# A nanobody against an Aha1 family protein, side chain by side chain

The surface covered by this nanobody combined a β-strand, a neighboring helix with the loop that follows it, and a small helical patch near the N-terminus. It belonged to an Activator of Hsp90 ATPase 1 (Aha1) family protein from Micromonospora, and the sequence used may represent a single domain. All structures and effects on binding were predicted by computer, and none was measured.

Target sequence: MPALRLFEAFADETARAHWLPDVEVRVRTATAPRSFRADWAGGPTRIVVGIDAVGESKARVNVLHEKLTGAEQAAELKAYWRDRLAALKALLETDGDQR

Starting nanobody: QVQLVESGGALVQPGGSLRLSCAASGFISKIPAMRWYRQAPGKEREWVAAIRLSDTYTTYEDSVKGRFTISRDDARNTVYLQMNSLKPEDTAVYYCAALEIDIDPRSLGLKLEFHWGQGTQVTVSS

A model of the two together, with the target as the first chain:
């Protein structure tokens, strides 16, 4: 299921290590497989991850990075996330189905 | 719109061989890899093999390694699954799939869509 694949890639520490290896993501709350909230790199920023399924063949994930302190940090994180999401895209495109 | 059509499924004896084909048509330029899945009666669909189209890198589920080979024909937009040393537990409907993934240009996100064929039945009779 595409939604479960996205949820596992973000929420499971082992799966996440394949594309997001250099940051501690500490999950605070979760409503699997649709969403979770986590502390980023020990704080002070955090993320909210939301996953929407459309039928059985489609899903999307969105990341909201919260508690940013200024435009410079926001720009750096946007570039970082685009790079990491490209890495996740490449991983999902070539790796096997982990469910 | 991507369309996938599997063919080549048949009844074969244990130890036999079979080659499946997956013909792709439509808008396929955004598809970086093709995959084979299978679904046995009463079970969930499971991944079998994948091939990355840019460089033909291949991966396999452990139970088929050494027996199955995924390959492609660049000229015909066709992917194959060569299945050797077939066992009764390989009995399933085999599906090819194309996974389309887009990075959202305006937010931090990904969209995933699986495009599936109709399936082709492989039966390994004892």
């Amino acid at each position: 299921m595409p939604a479960l694949r996205l949820f596992e890639a973000f929420a499971d520490e082992t799966a996440r290590a394949h594309w997001l290896p250099d940051v501690e993501v500490r999950v605070r709350t979760a409503t699997a497989p649709r969403s979770f909230r986590a502390d980023w790199a020990g704080g002070p920023t955090r993320i909210v991850v939301g996953i929407d399924a459309v039928g059985e063949s489609k899903a999307r994930v969105n990341v909201l990075h919260e508690k940013l302190t200024g435009a410079e940090q926001a720009a750096e994180l946007k570039a970082y996330w685009r790079d990491r999401l490209a890495a996740l895209k490449a991983l999902l495109e070539t790796d096997g189905d982990q469910r | 719109q991507v369309q996938l059509v599997e063919s080549g499924g048949a009844l074969v004896q244990p130890g036999g061989s079979l080659r499946l084909s997956c013909a792709a048509s439509g808008f396929i330029s955004k598809i970086p890899a093709m995959r084979w899945y299978r679904q046995a009666p009463g079970k969930e669909r499971e991944w079998v093999a994948a091939i990355r189209l840019s460089d033909t890198y291949t991966t396999y589920e452990d139970s088929v390694k050494g027996r199955f080979t995924i390959s492609r024909d660049d000229a015909r937009n066709t992917v194959y699954l060569q299945m050797n040393s077939l066992k009764p537990e390989d009995t399933a409907v085999y599906y090819c799939a194309a996974l389309e993934i887009d990075i959202d240009p305006r937010s931090l996100g990904l969209k995933l869509e699986f495009h599936w064929g109709q399936g082709t039945q492989v039966t390994v009779s004892s």

Residues are numbered sequentially along each chain, without an antibody numbering scheme. The binder's CDR3 ran beside target residues Ser57 to Val63, pairing with them through backbone hydrogen bonds, and also lay against the helix. CDR1, CDR2 and the framework met the end of that helix and the loop beyond. Each trial made one change to the parent, meaning the best binder design up to that point.

## Trial 1: I101N

Ile101 in CDR3 rested against Lys89, Leu92 and Glu93 of the target helix. Its change to asparagine was computed to be strongly unfavorable, and the parent was kept. No reliable binding pose emerged, probably because a polar amide was a poor substitute for a hydrocarbon next to target Leu92.

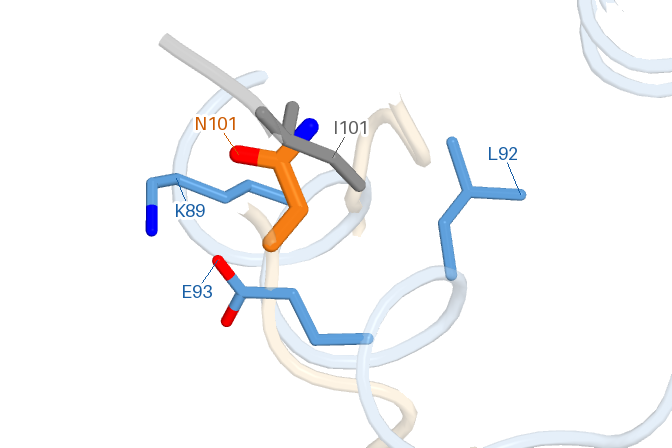
I101N laid onto the parent's pose, with the old side chain in gray, the new one in orange, and target Lys89, Leu92 and Glu93 in blue. The close-ups each come from a single predicted structure, whose polar contacts are dashed; the text goes by what most predictions agree on, which may be fewer bonds.

## Trial 2: G109S

Gly109 in CDR3 only grazed target Val61, Asn62 and Leu85. Serine here was expected to help, and the variant became the parent. Ser109 lay against target Arg60 and Asn62. The gain may have come from this added contact, or from a less flexible backbone beside the strand.

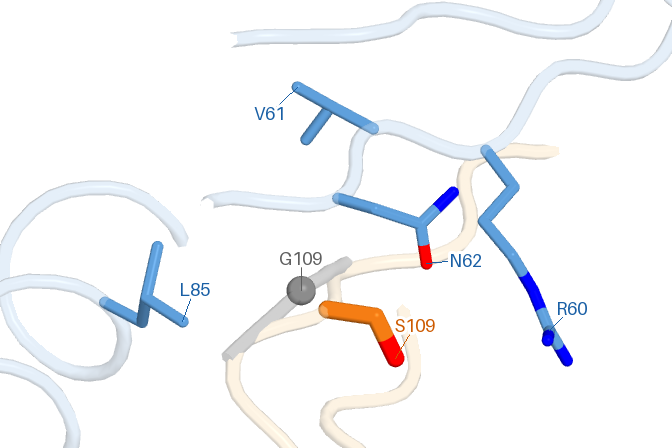
G109S with target Arg60, Val61, Asn62 and Leu85.

## Trial 3: L110Y

Leu110 in CDR3 made a backbone hydrogen bond with target Val61 and touched Leu88 and Lys89 on the target helix. Tyrosine was expected to hurt badly and was not kept. The variant could not be placed with confidence, which suggested that the space between strand and helix could not take a large ring with a polar tip.

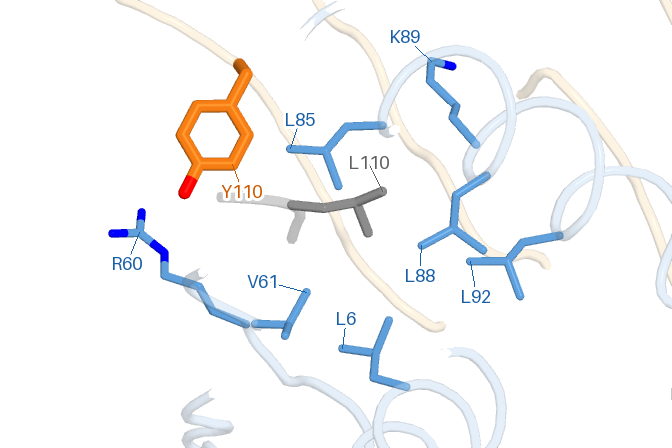
L110Y laid onto the parent's pose, among target residues including Val61, Leu85, Leu88, Lys89 and Leu92.

## Trial 4: S109N

Ser109, in contact with target Arg60 and Asn62, was changed to asparagine. The result was computed to be unfavorable, so serine stayed. Asn109 hydrogen-bonded to target Arg60, and binder Glu113 gained a salt bridge to target Lys58. However, position 109 lost its contact with target Asn62, as did binder Leu108 with target Lys78. The larger side chain may have shifted the loop at a cost that the new bonds did not repay.

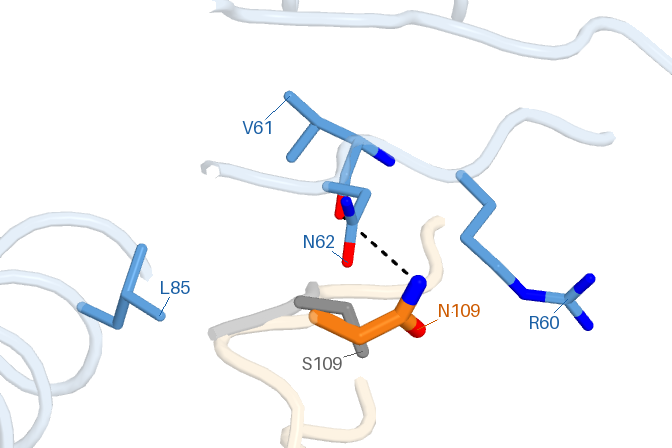
S109N with target Arg60, Val61, Asn62 and Leu85.

## Trial 5: K111E

Lys111 in CDR3 lay against target Arg60, placing two positive charges close together. Reversing the binder's charge was computed to be favorable, and the change was carried forward. Glu111 formed salt bridges with both Lys58 and Arg60 of the target, most likely turning repulsion into attraction. Because side chains alternate along a β-strand, residues two apart share a face and can meet the same carboxylate.

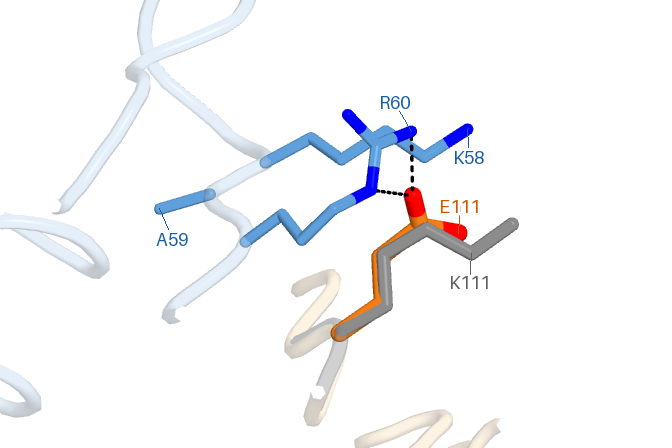
K111E with target Lys58, Ala59 and Arg60.

## Trial 6: P32S

Pro32 in CDR1 touched target Glu93. A change to serine was expected to help, and it joined the parent. Ser32 kept the contact and added a hydrogen bond to the same glutamate. Proline has no hydrogen-bond donor, so supplying one probably accounted for the gain.

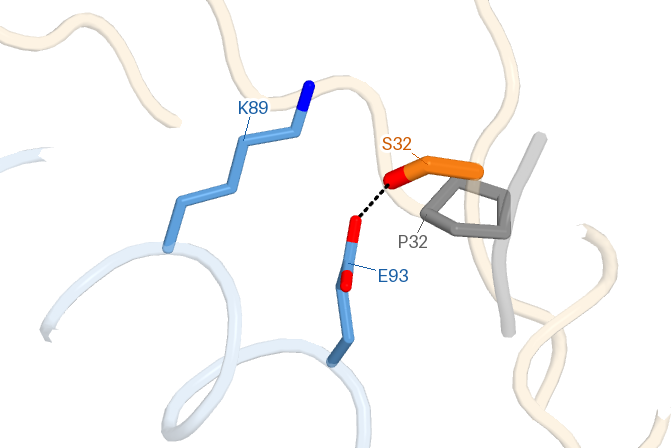
P32S with target Lys89 and Glu93.

## Trial 7: F114I

Phe114 in CDR3 leaned on target Pro2 and shared a backbone hydrogen bond with target Ser57. Isoleucine was computed to be about neutral, leaving the parent in place. Both interactions survived, so the aromatic ring seemed dispensable.

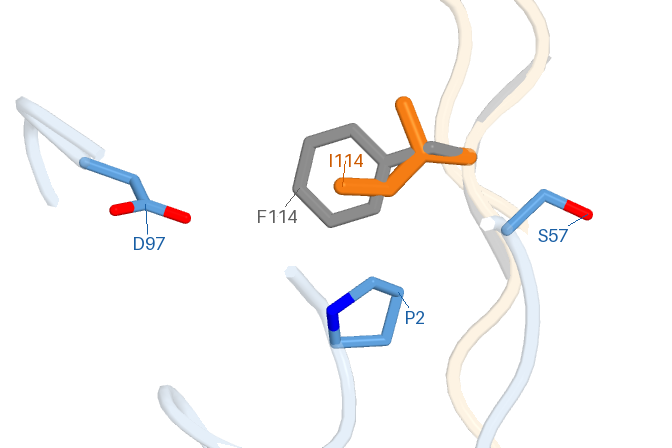
F114I with target Pro2, Ser57 and Asp97.

## Trial 8: F114Y

The same Phe114, beside target Pro2 and Ser57, was next changed to tyrosine. This was expected neither to help nor to hurt, and phenylalanine stayed. The contacts were unchanged, and the added hydroxyl apparently found no partner.

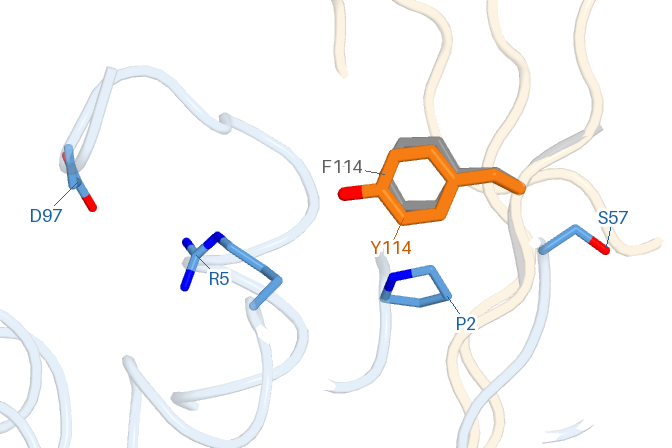
F114Y with target Pro2, Arg5, Ser57 and Asp97.

## Trial 9: Y57N

Tyr57 in the binder's CDR2 rested on target Thr94. With asparagine there, the computed effect was negligible and the parent stood. Asn57 still reached the threonine, suggesting that this contact needed no ring. Elsewhere, binder Arg35 came near the like-charged target Arg5, without an evident net cost.

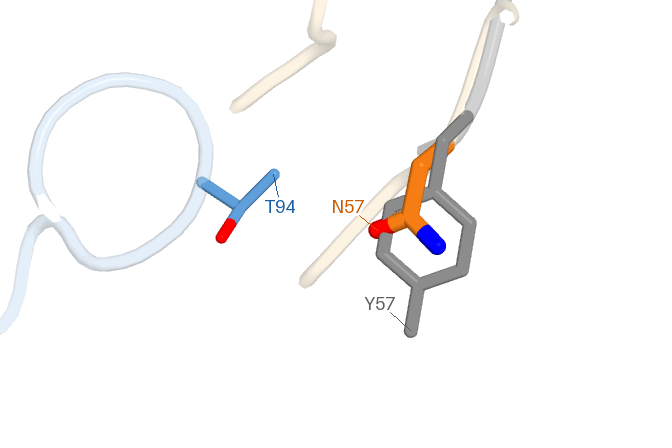
Y57N with target Thr94.

## Trial 10: R106Y

Arg106 in CDR3 made only glancing contact with target Lys78. Tyrosine was expected to make little difference and was not adopted. It too only brushed the lysine, so the position was probably too peripheral for its charge or shape to matter much.

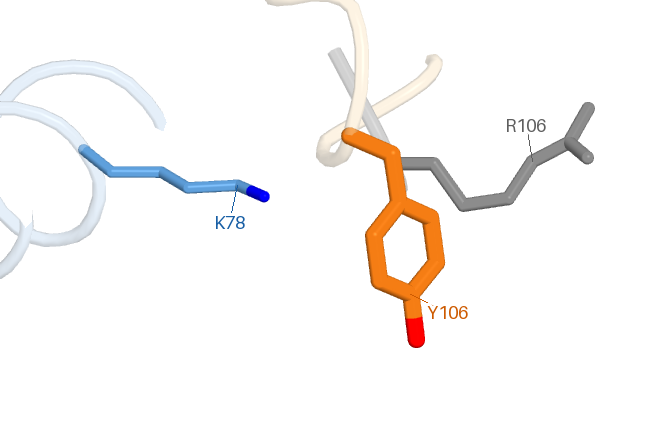
R106Y with target Lys78.

## Trial 11: I103V

Ile103 in CDR3 covered Leu85, Ala86 and Lys89 on the target helix. Shortening it to valine was computed to be roughly neutral, and isoleucine was retained. Val103 lost only the contact with target Ala86, which presumably contributed little.

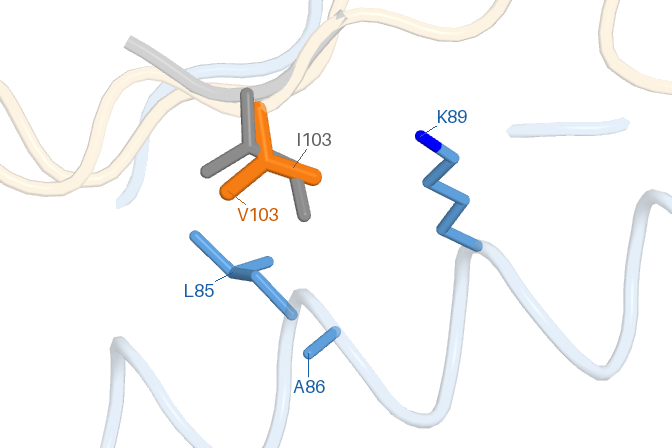
I103V with target Leu85, Ala86 and Lys89.

## Trial 12: A33Y

Ala33 in CDR1 sat against target Glu93. Enlarging it to tyrosine was expected to hurt, so alanine remained. Tyr33 reached target Thr94 as well, but its neighbors were disturbed. Binder Arg35 traded a hydrogen bond to the backbone of target Leu92 for one to that of Glu93, while binder Trp47 and Arg52 lost contact with target Gly96 and Glu93, respectively. The ring likely crowded an already filled region.

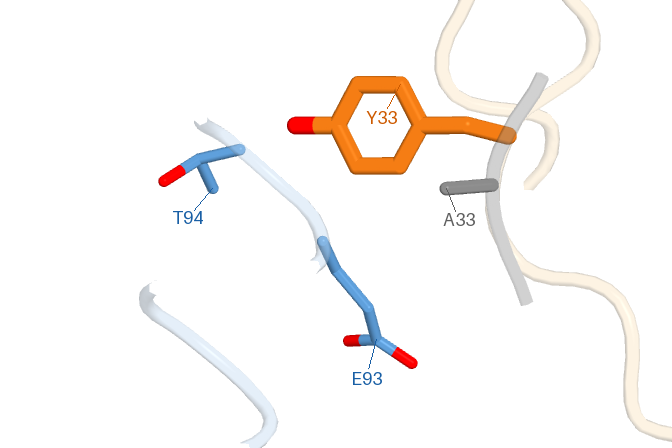
A33Y with target Glu93 and Thr94.

## Trial 13: I101W

Ile101, seated on target Lys89, Leu92 and Glu93, was changed to tryptophan. The effect was computed to be highly unfavorable, and the parent was kept. As with asparagine, no dependable pose was obtained. Tryptophan is largely nonpolar but bulky, so the two results together suggested that this site required the size of isoleucine as well as its hydrophobicity.

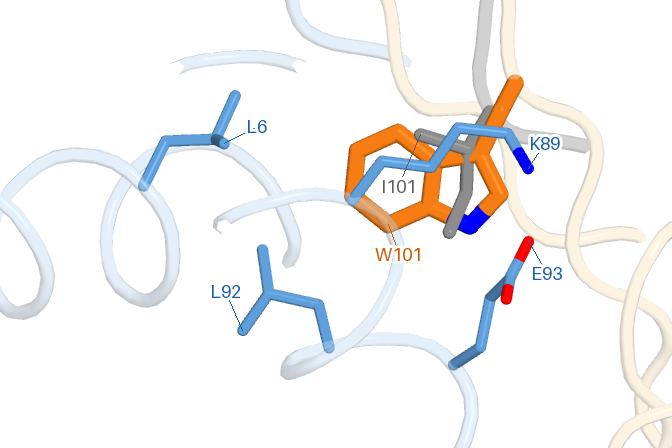
I101W with target Leu6, Lys89, Leu92 and Glu93.

## Trial 14: F114L

Leucine replaced Phe114, which touched target Pro2 and paired with the backbone of target Ser57. No appreciable effect was expected, and the parent stayed. Leu114 lost the proline contact but kept the hydrogen bond. Like isoleucine and tyrosine, it pointed to a position where side-chain identity mattered little.

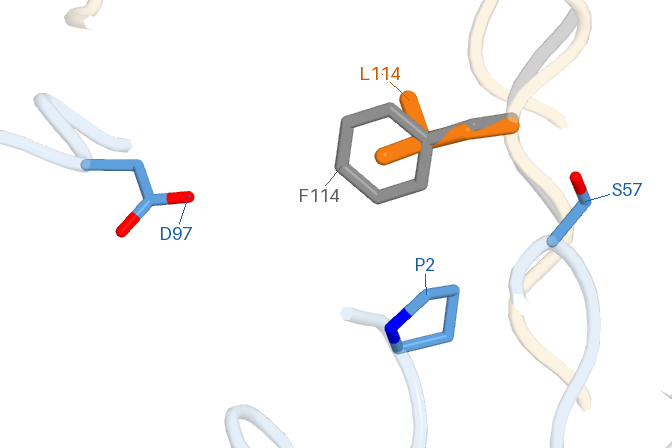
F114L with target Pro2, Ser57 and Asp97.

## Trial 15: Y57F

This change removed the hydroxyl from binder Tyr57, next to target Thr94. It was computed to be essentially neutral and was not carried forward. Phe57 held the same contact, so the hydroxyl appeared no more necessary than the ring had been.

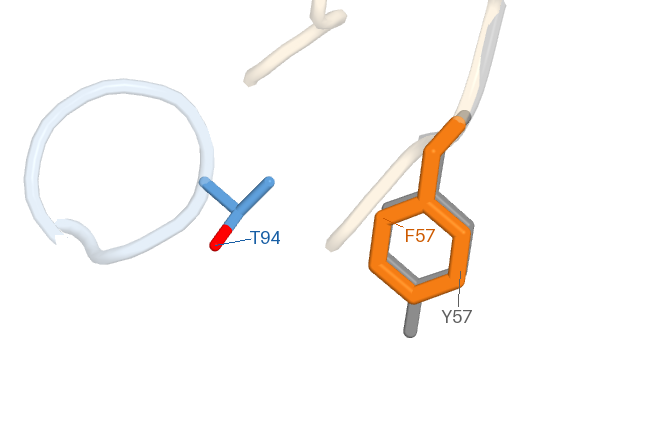
Y57F with target Thr94.

## Trial 16: R52N

Arg52 in CDR2 stretched across target Glu93 and Thr94. Asparagine was computed to be unfavorable, and arginine stayed. Asn52 still touched the threonine and hydrogen-bonded to the glutamate, but no longer lay against it. One short, neutral amide probably could not replace a long, positive side chain beside an acidic residue.

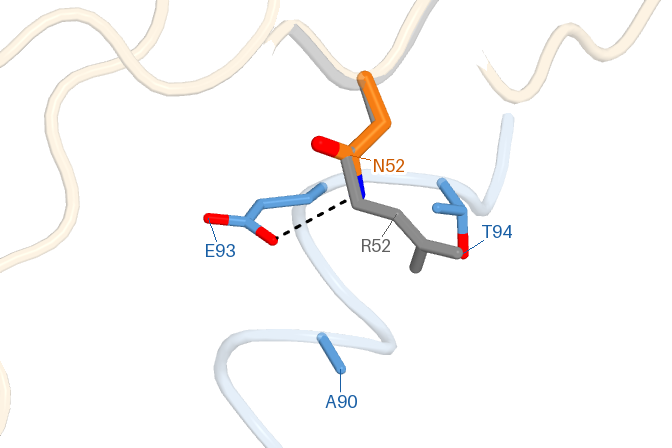
R52N with target Ala90, Glu93 and Thr94.

## Trial 17: L108Y

Leu108 in CDR3 paired with the backbone of target Val63 and touched target Lys78 and Trp81. Tyrosine was expected to leave binding about the same, so leucine was kept. Tyr108 preserved those interactions, settled against target Val63 and hydrogen-bonded to the backbone of target Lys78. There seemed to be room for a ring, although the contacts did not explain why the additions brought no gain.

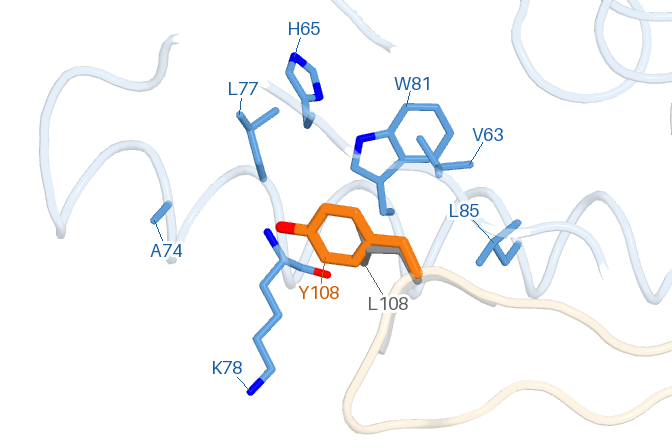
L108Y among target residues including Val63, Lys78 and Trp81.

## Trial 18: L112I

Leu112 in CDR3 touched target Pro2 and Leu6 and made a backbone hydrogen bond with target Ala59. Its isomer isoleucine was computed to be about equivalent, and the parent stood. Ile112 kept the hydrogen bond and the Leu6 contact but exchanged target Pro2 for Ala59, perhaps an even trade. Binder Arg52 also gained a hydrogen bond to the backbone of target Ala90.

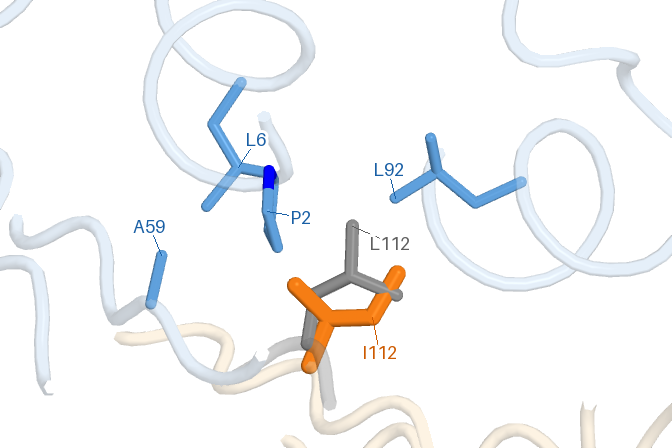
L112I with target Pro2, Leu6, Ala59 and Leu92.

## The best design

The best design of the series carried P32S, G109S and K111E. It was computed to be far more favorable than the starting nanobody, and its interface was predicted with confidence.

Final nanobody: QVQLVESGGALVQPGGSLRLSCAASGFISKISAMRWYRQAPGKEREWVAAIRLSDTYTTYEDSVKGRFTISRDDARNTVYLQMNSLKPEDTAVYYCAALEIDIDPRSLSLELEFHWGQGTQVTVSS

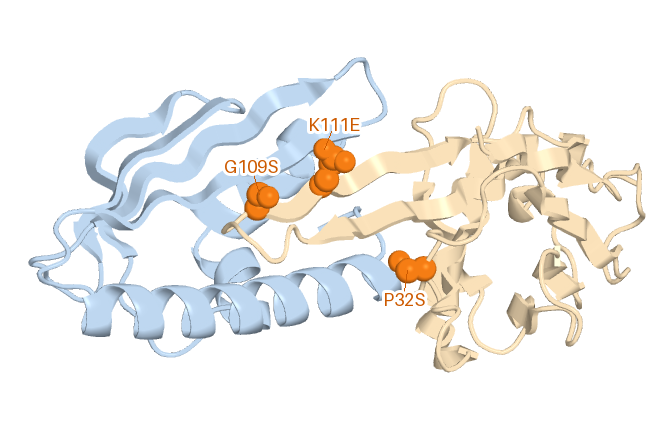
The final complex, with the target in pale blue, the binder in pale orange, and side chains that differ from the start as orange spheres.

## What this target wants from a binder

The predictions favored a CDR3 that paired with the target strand through the backbones of binder residues 108, 110, 112 and 114, while setting medium-sized aliphatic side chains against the helix. Binder Ile101 and Leu110, facing target Leu88 to Glu93, were the most sensitive positions tested.

Around this core, the predictions favored an acidic residue at binder position 111 to meet target Lys58 and Arg60, and a small serine at 109. Target Glu93 was best served by a hydrogen-bond donor at binder position 32, a small residue at 33 and a long, basic one at 52. Binder positions 57, 103, 106, 108, 112 and 114 tolerated the changes tried but gained nothing from them.

The predictions argued against large rings at binder positions 33, 101 and 110, asparagine at 52, 101 and 109, and a positive charge at 111. An added hydrogen bond was not enough by itself, since several variants gained one, lost packing and were expected to bind less well.